Designing an antibody Fv against a gamma-glutamylcyclotransferase family protein

The target is a gamma-glutamylcyclotransferase family protein from Desulfovibrionaceae. The site spans loops, the strands beside them and neighbouring helices, mixing charged side chains with an exposed tryptophan. The structures here are predictions, and each verdict on binding is computed from them rather than measured.

Target sequence: MNLFVYGTLRQGQSNYQRLLNGREGFEFVGPATTVNKYTMFSSGIPFVHKQPETSLIKGEVIMVWDNKLIKSLDALEGHRDGERQGYHREQTPVRLDNGMNMSAWIYFFYGVPHGSIVHSGDWLGRNNNK

Starting Fv: VH: EVQLEQSGAELMKPGASVKISCKATGYTYSFYWIEWIKQRPGHSLEWIGEIEMELGLTYYNEKVKGKVTFTADASSNTAYMQLSSLTSEDSAVYYCARTESGSKYWGQGTTLTVSS VL: DIELTQSPATLSVTPGDSVSLSCRASQSISFGLHWYQQKSHESPRLLIKYASKLMSGIPSRFSGSGSGTDFTLSINSVETEDFGVYFCQQAAKDPETFGGGTKLDIK

This is the structural model for those sequences.
């Protein structure tokens, strides 16, 4: 399963360190950008809505071959909200920085938008948009 | 060191229900999965499903839909598997297992015999 | 469901022989294959995870290789304690599935 991560699961970020660093069962494929436009919000953590169409989303693709890891990531997205959340894992087209196109799974948030828009679509550059 | 202790052997009549327990000790991580695996004599292992111990999230093999229910008591680190409407096809050794990053720690097994 | 096909079903060898056990997946699971040994009346014992990672406490005469759909467990210079049944398992996609096993017997 190819998974597109755009926030705390990116290399060097908090949930990467907790869930992915040193773990086996996945491989880093490369940095990527969504083909379609979405809206990234930030309230200390990032989340992406399918609408409105604000920007391409910058992230990274990992290939996962351990379904327990996928289940842990799914639980993290639901557990972090503390409620029955509108997070859903869906396929979307992405383009790797090396020019290759592929389909990858992304977590979209379907709950009420909150926080600030990250106009660049890049969580790691979020402070540059202030 | 992770250790799993299962409840003892069960002799049951057809149509009854049974509940098998699996207690985990010696763990070092707060989020973990308990899997349940069936082995009939002379057969390969069959995955029944699993439960995430903190949130109670359950996943079942479609083949056991309606037969099996998982529950958990996170405070005692104990998982439970209930089998309903028992038949002779349910006679097997049932294992629980804790899985972390592909590592799997197995319980000793619980033998279930269903006979009239 | 991902079907795992193990071959041969039985392998008879003399201690000191080297052997290879095959496991084939019906679709790609990348490196998501694990190898177990089970002796009579015992729980399975994990030997190798993620195709090639030898578990702590398992003798170095065991090794695993492969990716995608074709996987091999190798035992270099079989010892008498190695006789038993060997299963492959995938957990890359639900439901998790096991191979039918290879029985390793004394010739």
């Amino acid at each position: 399963m190819n998974l597109f991560v755009y926030g705390t699961l990116r290399q060097g970020q908090s949930n990467y360190q907790r869930l992915l660093n040193g773990r086996e069962g996945f491989e880093f494929v490369g940095p990527a950008t969504t083909v379609n436009k979405y809206t990234m919000f930030s309230s200390g953590i990032p989340f992406v809505h399918k609408q409105p169409e604000t920007s391409l989303i910058k992230g990274e693709v990992i290939m996962v071959w351990d379904n327990k890891l996928i289940k842990s990531l799914d639980a993290l997205e639901g557990h972090r909200d503390g409620e029955r959340q509108g997070y859903h894992r869906e396929q979307t087209p992405v383009r790797l920085d090396n020019g290759m196109n592929m389909s990858a799974w992304i977590y979209f948030f379907y709950g009420v938008p909150h926080g600030s828009i990250v106009h660049s679509g890049d969580w790691l550059g979020r402070n540059n948009n202030k | 060191e992770v250790q799993l202790e299962q409840s003892g052997a069960e002799l049951m009549k057809p149509g009854a229900s049974v509940k098998i327990s699996c207690k985990a000790t010696g763990y070092t991580y707060s989020f973990y999965w308990i899997e349940w695996i069936k082995q009939r004599p002379g057969h390969s292992l069959e995955w029944i499903g699993e439960i995430e111990m903190e949130l109670g999230l359950t996943y079942y093999n479609e083949k056991v839909k309606g037969k099996v229910t998982f529950t958990a008591d996170a405070s005692s680190n104990t998982a439970y598997m209930q089998l309903s409407s028992l038949t002779s096809e349910d006679s097997a050794v049932y294992y629980c297992a804790r899985t972390e990053s592909g590592s799997k720690y197995w319980g000793q097994g619980t033998t279930l015999t269903v006979s009239s | 469901d991902i079907e795992l096909t193990q071959s041969p079903a039985t392998l008879s060898v003399t201690p000191g022989d080297s052997v290879s056990l095959s496991c084939r997946a019906s679709q790609s699971i990348s490196f998501g294959l694990h190898w177990y040994q089970q002796k009579s009346h015992e729980s399975p014992r994990l030997l190798i995870k993620y195709a090639s990672k030898l578990m702590s406490g398992i003798p170095s005469r065991f090794s695993g290789s492969g990716s995608g759909t074709d996987f091999t467990l190798s035992i270099n210079s079989v010892e008498t304690e190695d006789f038993g049944v060997y299963f492959c398992q995938q957990a890359a996609k639900d439901p998790e599935t096991f191979g039918g096993g290879t029985k390793l017997d004394i010739k």

Numbering is sequential along each chain. Antibody residues are marked VH or VL, and unmarked residues are the target's.

At the start, VH E35, VH E50, VL D94 and VL E96 form salt bridges with the helical lysines K68 and K71, while VH W33 packs against both. VL S30, VL F31 and VL Y50 gather around the loop residue W65, and VL K49 and VL K53 pair with E24. Each step modifies the incumbent, the best design so far.

Step 1. The substitutions are VL F31→H, VL Y50→F and VL A92→G. One would expect this variant to bind more weakly than the incumbent. In CDR-L1, the histidine loses the phenylalanine's packing on W65. In CDR-L2, VL F50 keeps W65 but lets go of E24 and G25, and without a hydroxyl it loses the hydrogen bond to D66. VL G92 only grazes N67. New VH contacts with R18 and R23 apparently do not compensate.

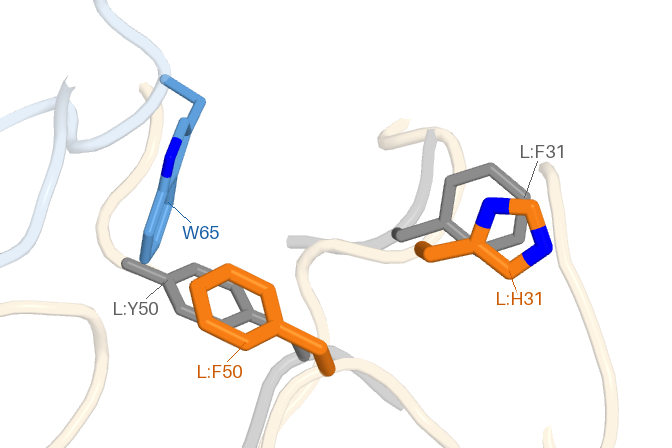
VL Y50→F and VL F31→H near W65, with the old binder laid onto the new pose; old side chains are gray, new ones orange and target residues blue. Throughout, dashed lines are the polar contacts of just the one model drawn; a bond that most other predictions lack is treated as absent in the text.

Step 2. VL F31→K, on its own, is predicted to be a stronger binder and becomes the incumbent. The lysine still packs on W65 and adds a salt bridge to E27 on a nearby strand. It probably suits this spot because its hydrocarbon stem can lie against the ring while its charged tip reaches the acid.

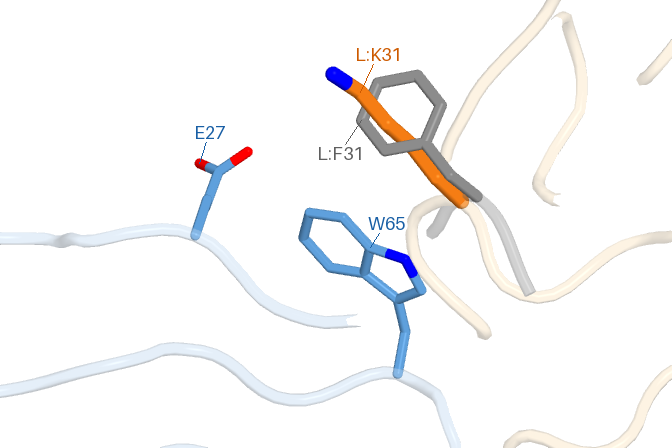
VL F31→K with E27 and W65.

Step 3. Together, VH K104→S, VL A91→G and VL A92→Y probably impair recognition severely, per the model. The serine removes a positive charge from beside K68, which looks helpful on paper. In CDR-L3, VL G91 keeps the backbone hydrogen bond to N67, and VL Y92 packs on W65 as the alanine did. VH E35 stops packing on K68, but the contacts do not explain so large a drop.

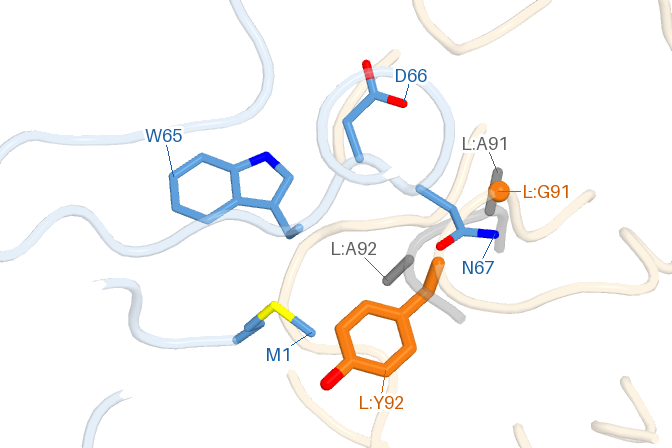
VL A91→G and VL A92→Y with M1, W65, D66 and N67.

Step 4. With VL K31→I, VL Y50→R and VL A92→H, computed binding is far worse than the incumbent's. The variant cannot be placed reliably on the target, so its contacts are unknown. All three original residues pack on W65, and two also make polar contacts with E27 or D66, so one patch may have lost too much at once.

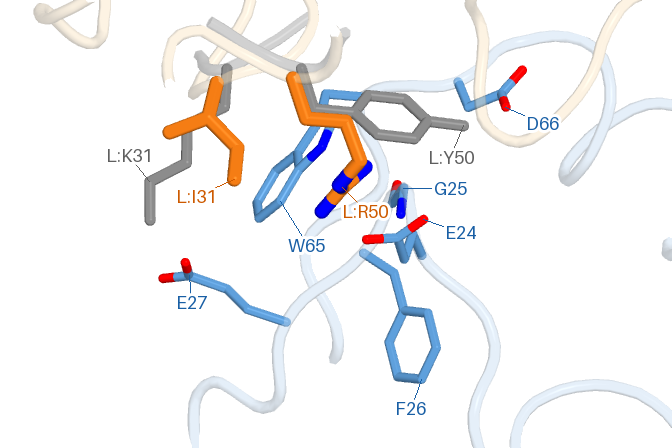
VL Y50→R and VL K31→I, laid onto the earlier design's pose, with E24, G25, F26, E27, W65 and D66.

Step 5. If VH F31→I, VL G32→S and VL K53→Y are tested together, the variant is expected to come out behind the incumbent. VH I31 finds L76, where the phenylalanine had no steady partner, and VL S32 hydrogen-bonds to D66. However, VL Y53 trades a salt bridge with E24 for a glancing contact, and VL A91 loses its bond to N67. These losses may outweigh the gains.

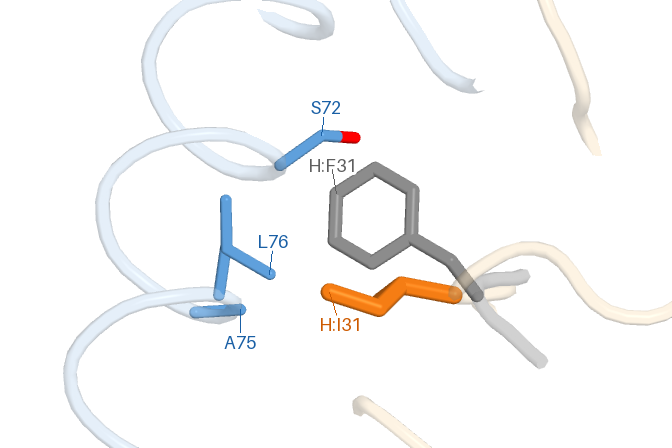
VH F31→I near S72, A75 and L76, with the old binder laid onto the new pose.

Step 6. One would expect VH F31→Q, VL Y50→G and VL A92→M to weaken binding greatly. The glutamine only brushes L19, and the methionine preserves packing on W65. The glycine is the likeliest cause, since it removes a ring that touches four target residues, along with the hydrogen bond to D66.

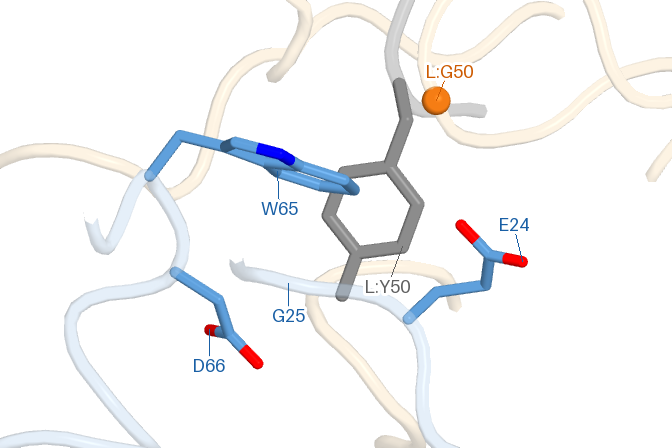
VL Y50→G with E24, G25, W65 and D66.

Step 7. Carrying VH S101→Y, VH G102→F and VL Y50→N, the Fv is predicted to be a much weaker binder. No dependable pose emerges. The two small CDR-H3 residues sit lightly against D66, with the serine also near R23 and E24, so aromatic rings might crowd them. Asparagine is also unlikely to cover the surface that VL Y50 does.

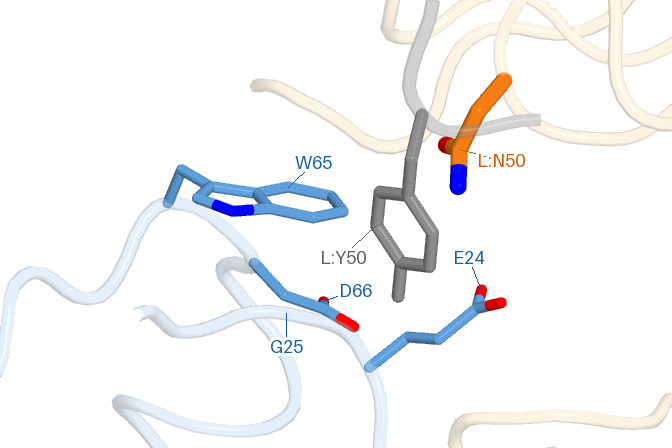
VL Y50→N with E24, G25, W65 and D66.

Step 8. VH F31→W, VL K31→Q and VL E96→D probably harm recognition badly, according to the model. The tryptophan only skims R18. The neutral glutamine stays on W65 but gives up the E27 salt bridge. The shorter aspartate still pairs with K68, yet VH W33 and VH T99 stop packing on that lysine. Weakening both patches could account for the drop.

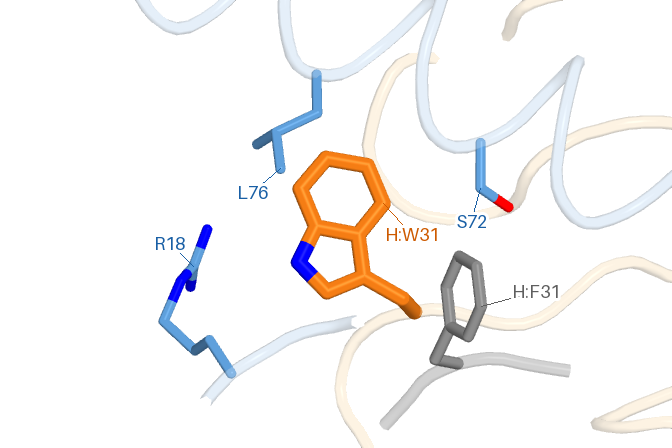
VH F31→W with R18, S72 and L76.

Step 9. For VH F31→Y, VH W33→F and VL S30→E, computed binding is better than the incumbent's, and all three carry forward. In CDR-H1, VH Y31 now packs on S72, and VH F33 holds both K68 and K71 with a smaller ring. The longer VL E30 keeps W65 and reaches M63, while VH S101 settles against R23. Broader packing is a plausible reason, though no single substitution can take the credit.

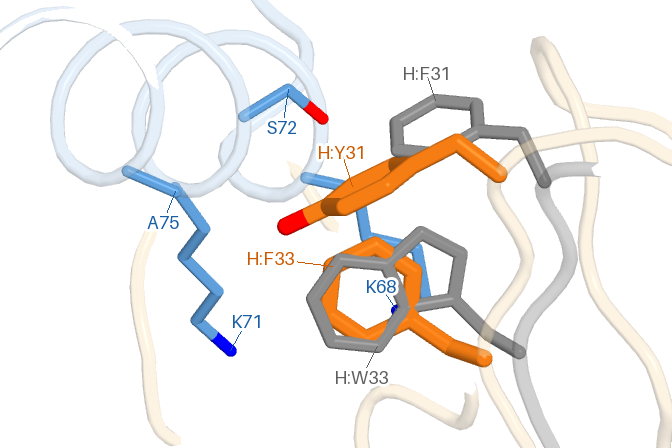
VH W33→F and VH F31→Y with K68, K71, S72 and A75.

Step 10. A variant with VL K31→L, VL A91→Y and VL D94→N is expected to fall far behind the incumbent. The leucine loses the lysine's contact with W65. VL Y91 packs on D66 and K68 and hydrogen-bonds to D66, but the backbone bond to N67 goes. VL N94 also drops its bond to N67 and has only a hydrogen bond to K71 in place of a salt bridge. The new contacts seem a poor trade.

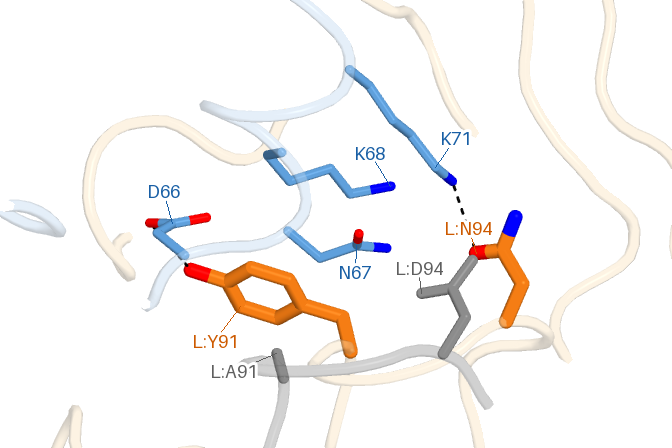
VL A91→Y and VL D94→N with D66, N67, K68 and K71.

Step 11. One would expect VL A91→G alone to bind about as tightly as the incumbent, which stays. The hydrogen bond to N67 comes from the backbone, so it survives without the methyl group. Losing the packing of VH S101 on R23 appears to cost little. This substitution is therefore unlikely to explain step 3 by itself.

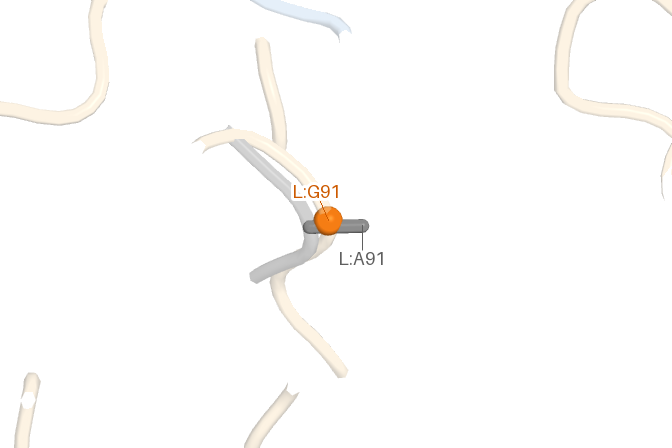
VL A91→G, with no target residue close enough to be drawn.

Step 12. VH W47→E is predicted to make a weaker binder. This framework tryptophan only grazes K71, and the glutamate makes no steady target contact. VL E96 gains contacts with N67, but VH Y31 leaves S72 and VH S101 leaves R23. The tryptophan normally helps VH pack against VL, so a charge here may disturb the loops indirectly.

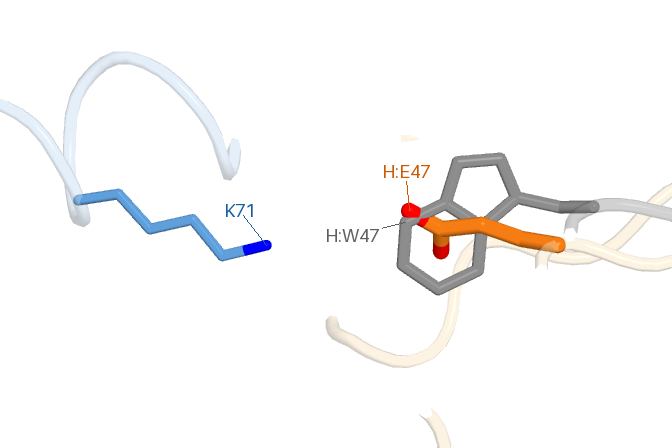
VH W47→E with K71.

Step 13. Per the model, VH Y31→T, VH G102→H and VL I29→V probably leave recognition intact, and the incumbent stays. The threonine loses S72, the histidine loses the glycine's faint touch on D66, and the valine brushes W65 as the isoleucine did. These contacts appear peripheral, which suggests that VH Y31 is not essential to the gain in step 9.

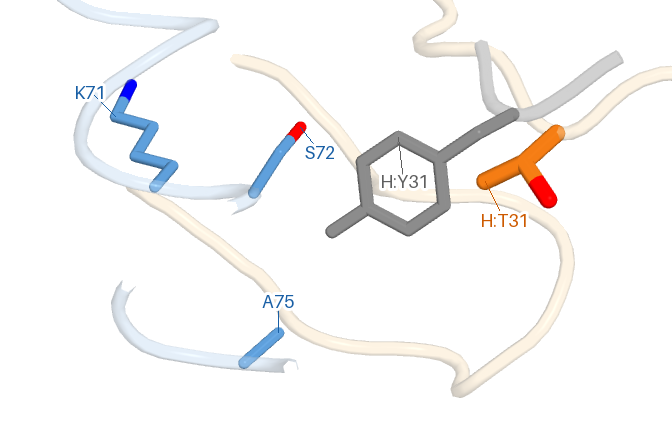
VH Y31→T with K71, S72 and A75.

Step 14. With VH S101→D, VL E30→D and VL A92→Y, computed binding improves, and this variant becomes the incumbent. VH D101 keeps R23, adds packing on E24 and hydrogen-bonds to the backbone of E24 and G25. A carboxylate suits backbone NH groups, which may offset its closeness to the acids E24 and D66. VL D30 gives up M63 but keeps W65. VL Y92 packs on W65 and hydrogen-bonds to the backbone of M1. Its presence here shifts suspicion for step 3 toward VH K104→S, although the backgrounds differ.

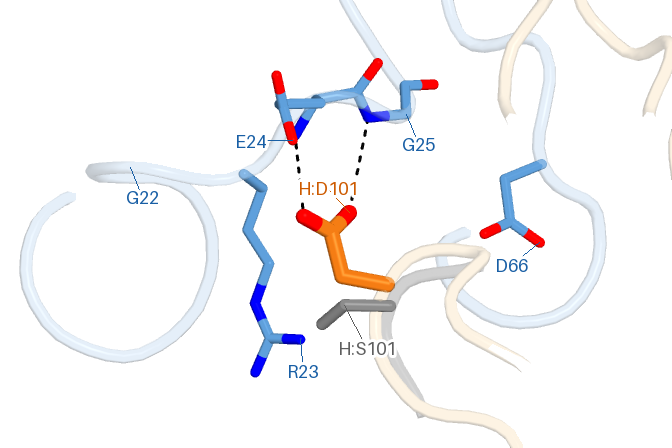
VH S101→D with G22, R23, E24, G25 and D66.

Step 15. If VL G32→F is tested, it is expected to land far behind the incumbent. The ring packs on W65, which the glycine only grazed, and VH gains contacts with R18, G22 and R23. Meanwhile, VH D101 loses its hydrogen bond to G25. Changes so far from the substitution suggest that the added bulk pushes the Fv into a less favorable pose.

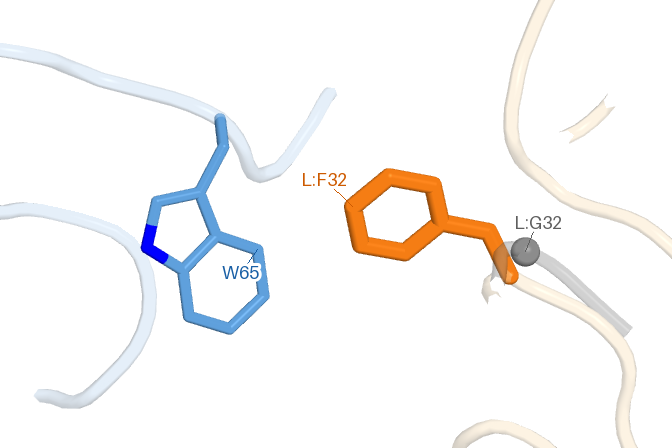
VL G32→F near W65, with the old binder laid onto the new pose.

The best design overall comes from step 14 and carries VH F31→Y, VH W33→F, VH S101→D, VL S30→D, VL F31→K and VL A92→Y. It is predicted to bind far better than the start, with a confidently modelled interface in which VH Y31 now hydrogen-bonds to R18 and packs on L19.

Final Fv: VH: EVQLEQSGAELMKPGASVKISCKATGYTYSYYFIEWIKQRPGHSLEWIGEIEMELGLTYYNEKVKGKVTFTADASSNTAYMQLSSLTSEDSAVYYCARTEDGSKYWGQGTTLTVSS VL: DIELTQSPATLSVTPGDSVSLSCRASQSIDKGLHWYQQKSHESPRLLIKYASKLMSGIPSRFSGSGSGTDFTLSINSVETEDFGVYFCQQAYKDPETFGGGTKLDIK

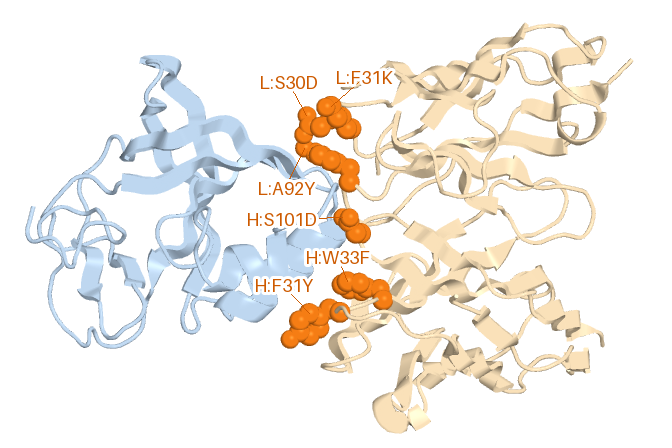
The final complex, with the target pale blue, the binder pale orange and side chains that differ from the start as orange spheres.

What does this target want? Around K68 and K71, the predictions favor keeping the acids VH E35, VH E50, VL D94 and VL E96, with aromatic packing from VH F33 and VH Y59. Around W65 and its acidic neighbours, they favor VL K31 for packing and reach to E27, VL K49 and VL K53 for E24, and VL Y50 for its ring and hydroxyl. Every variant replacing that tyrosine fares worse, though always with other substitutions present. VH D101 and VL Y92 add hydrogen bonds to the target's backbone, and are favored as part of a set with VL D30.

The predictions tolerate alanine or glycine at VL 91 and leave some freedom at VH 31. They argue against a bulky ring at VL 32 and an acid in place of VH W47. Less firmly, they discourage giving up existing salt bridges for extra packing, or removing VH K104 merely because it sits near a like charge.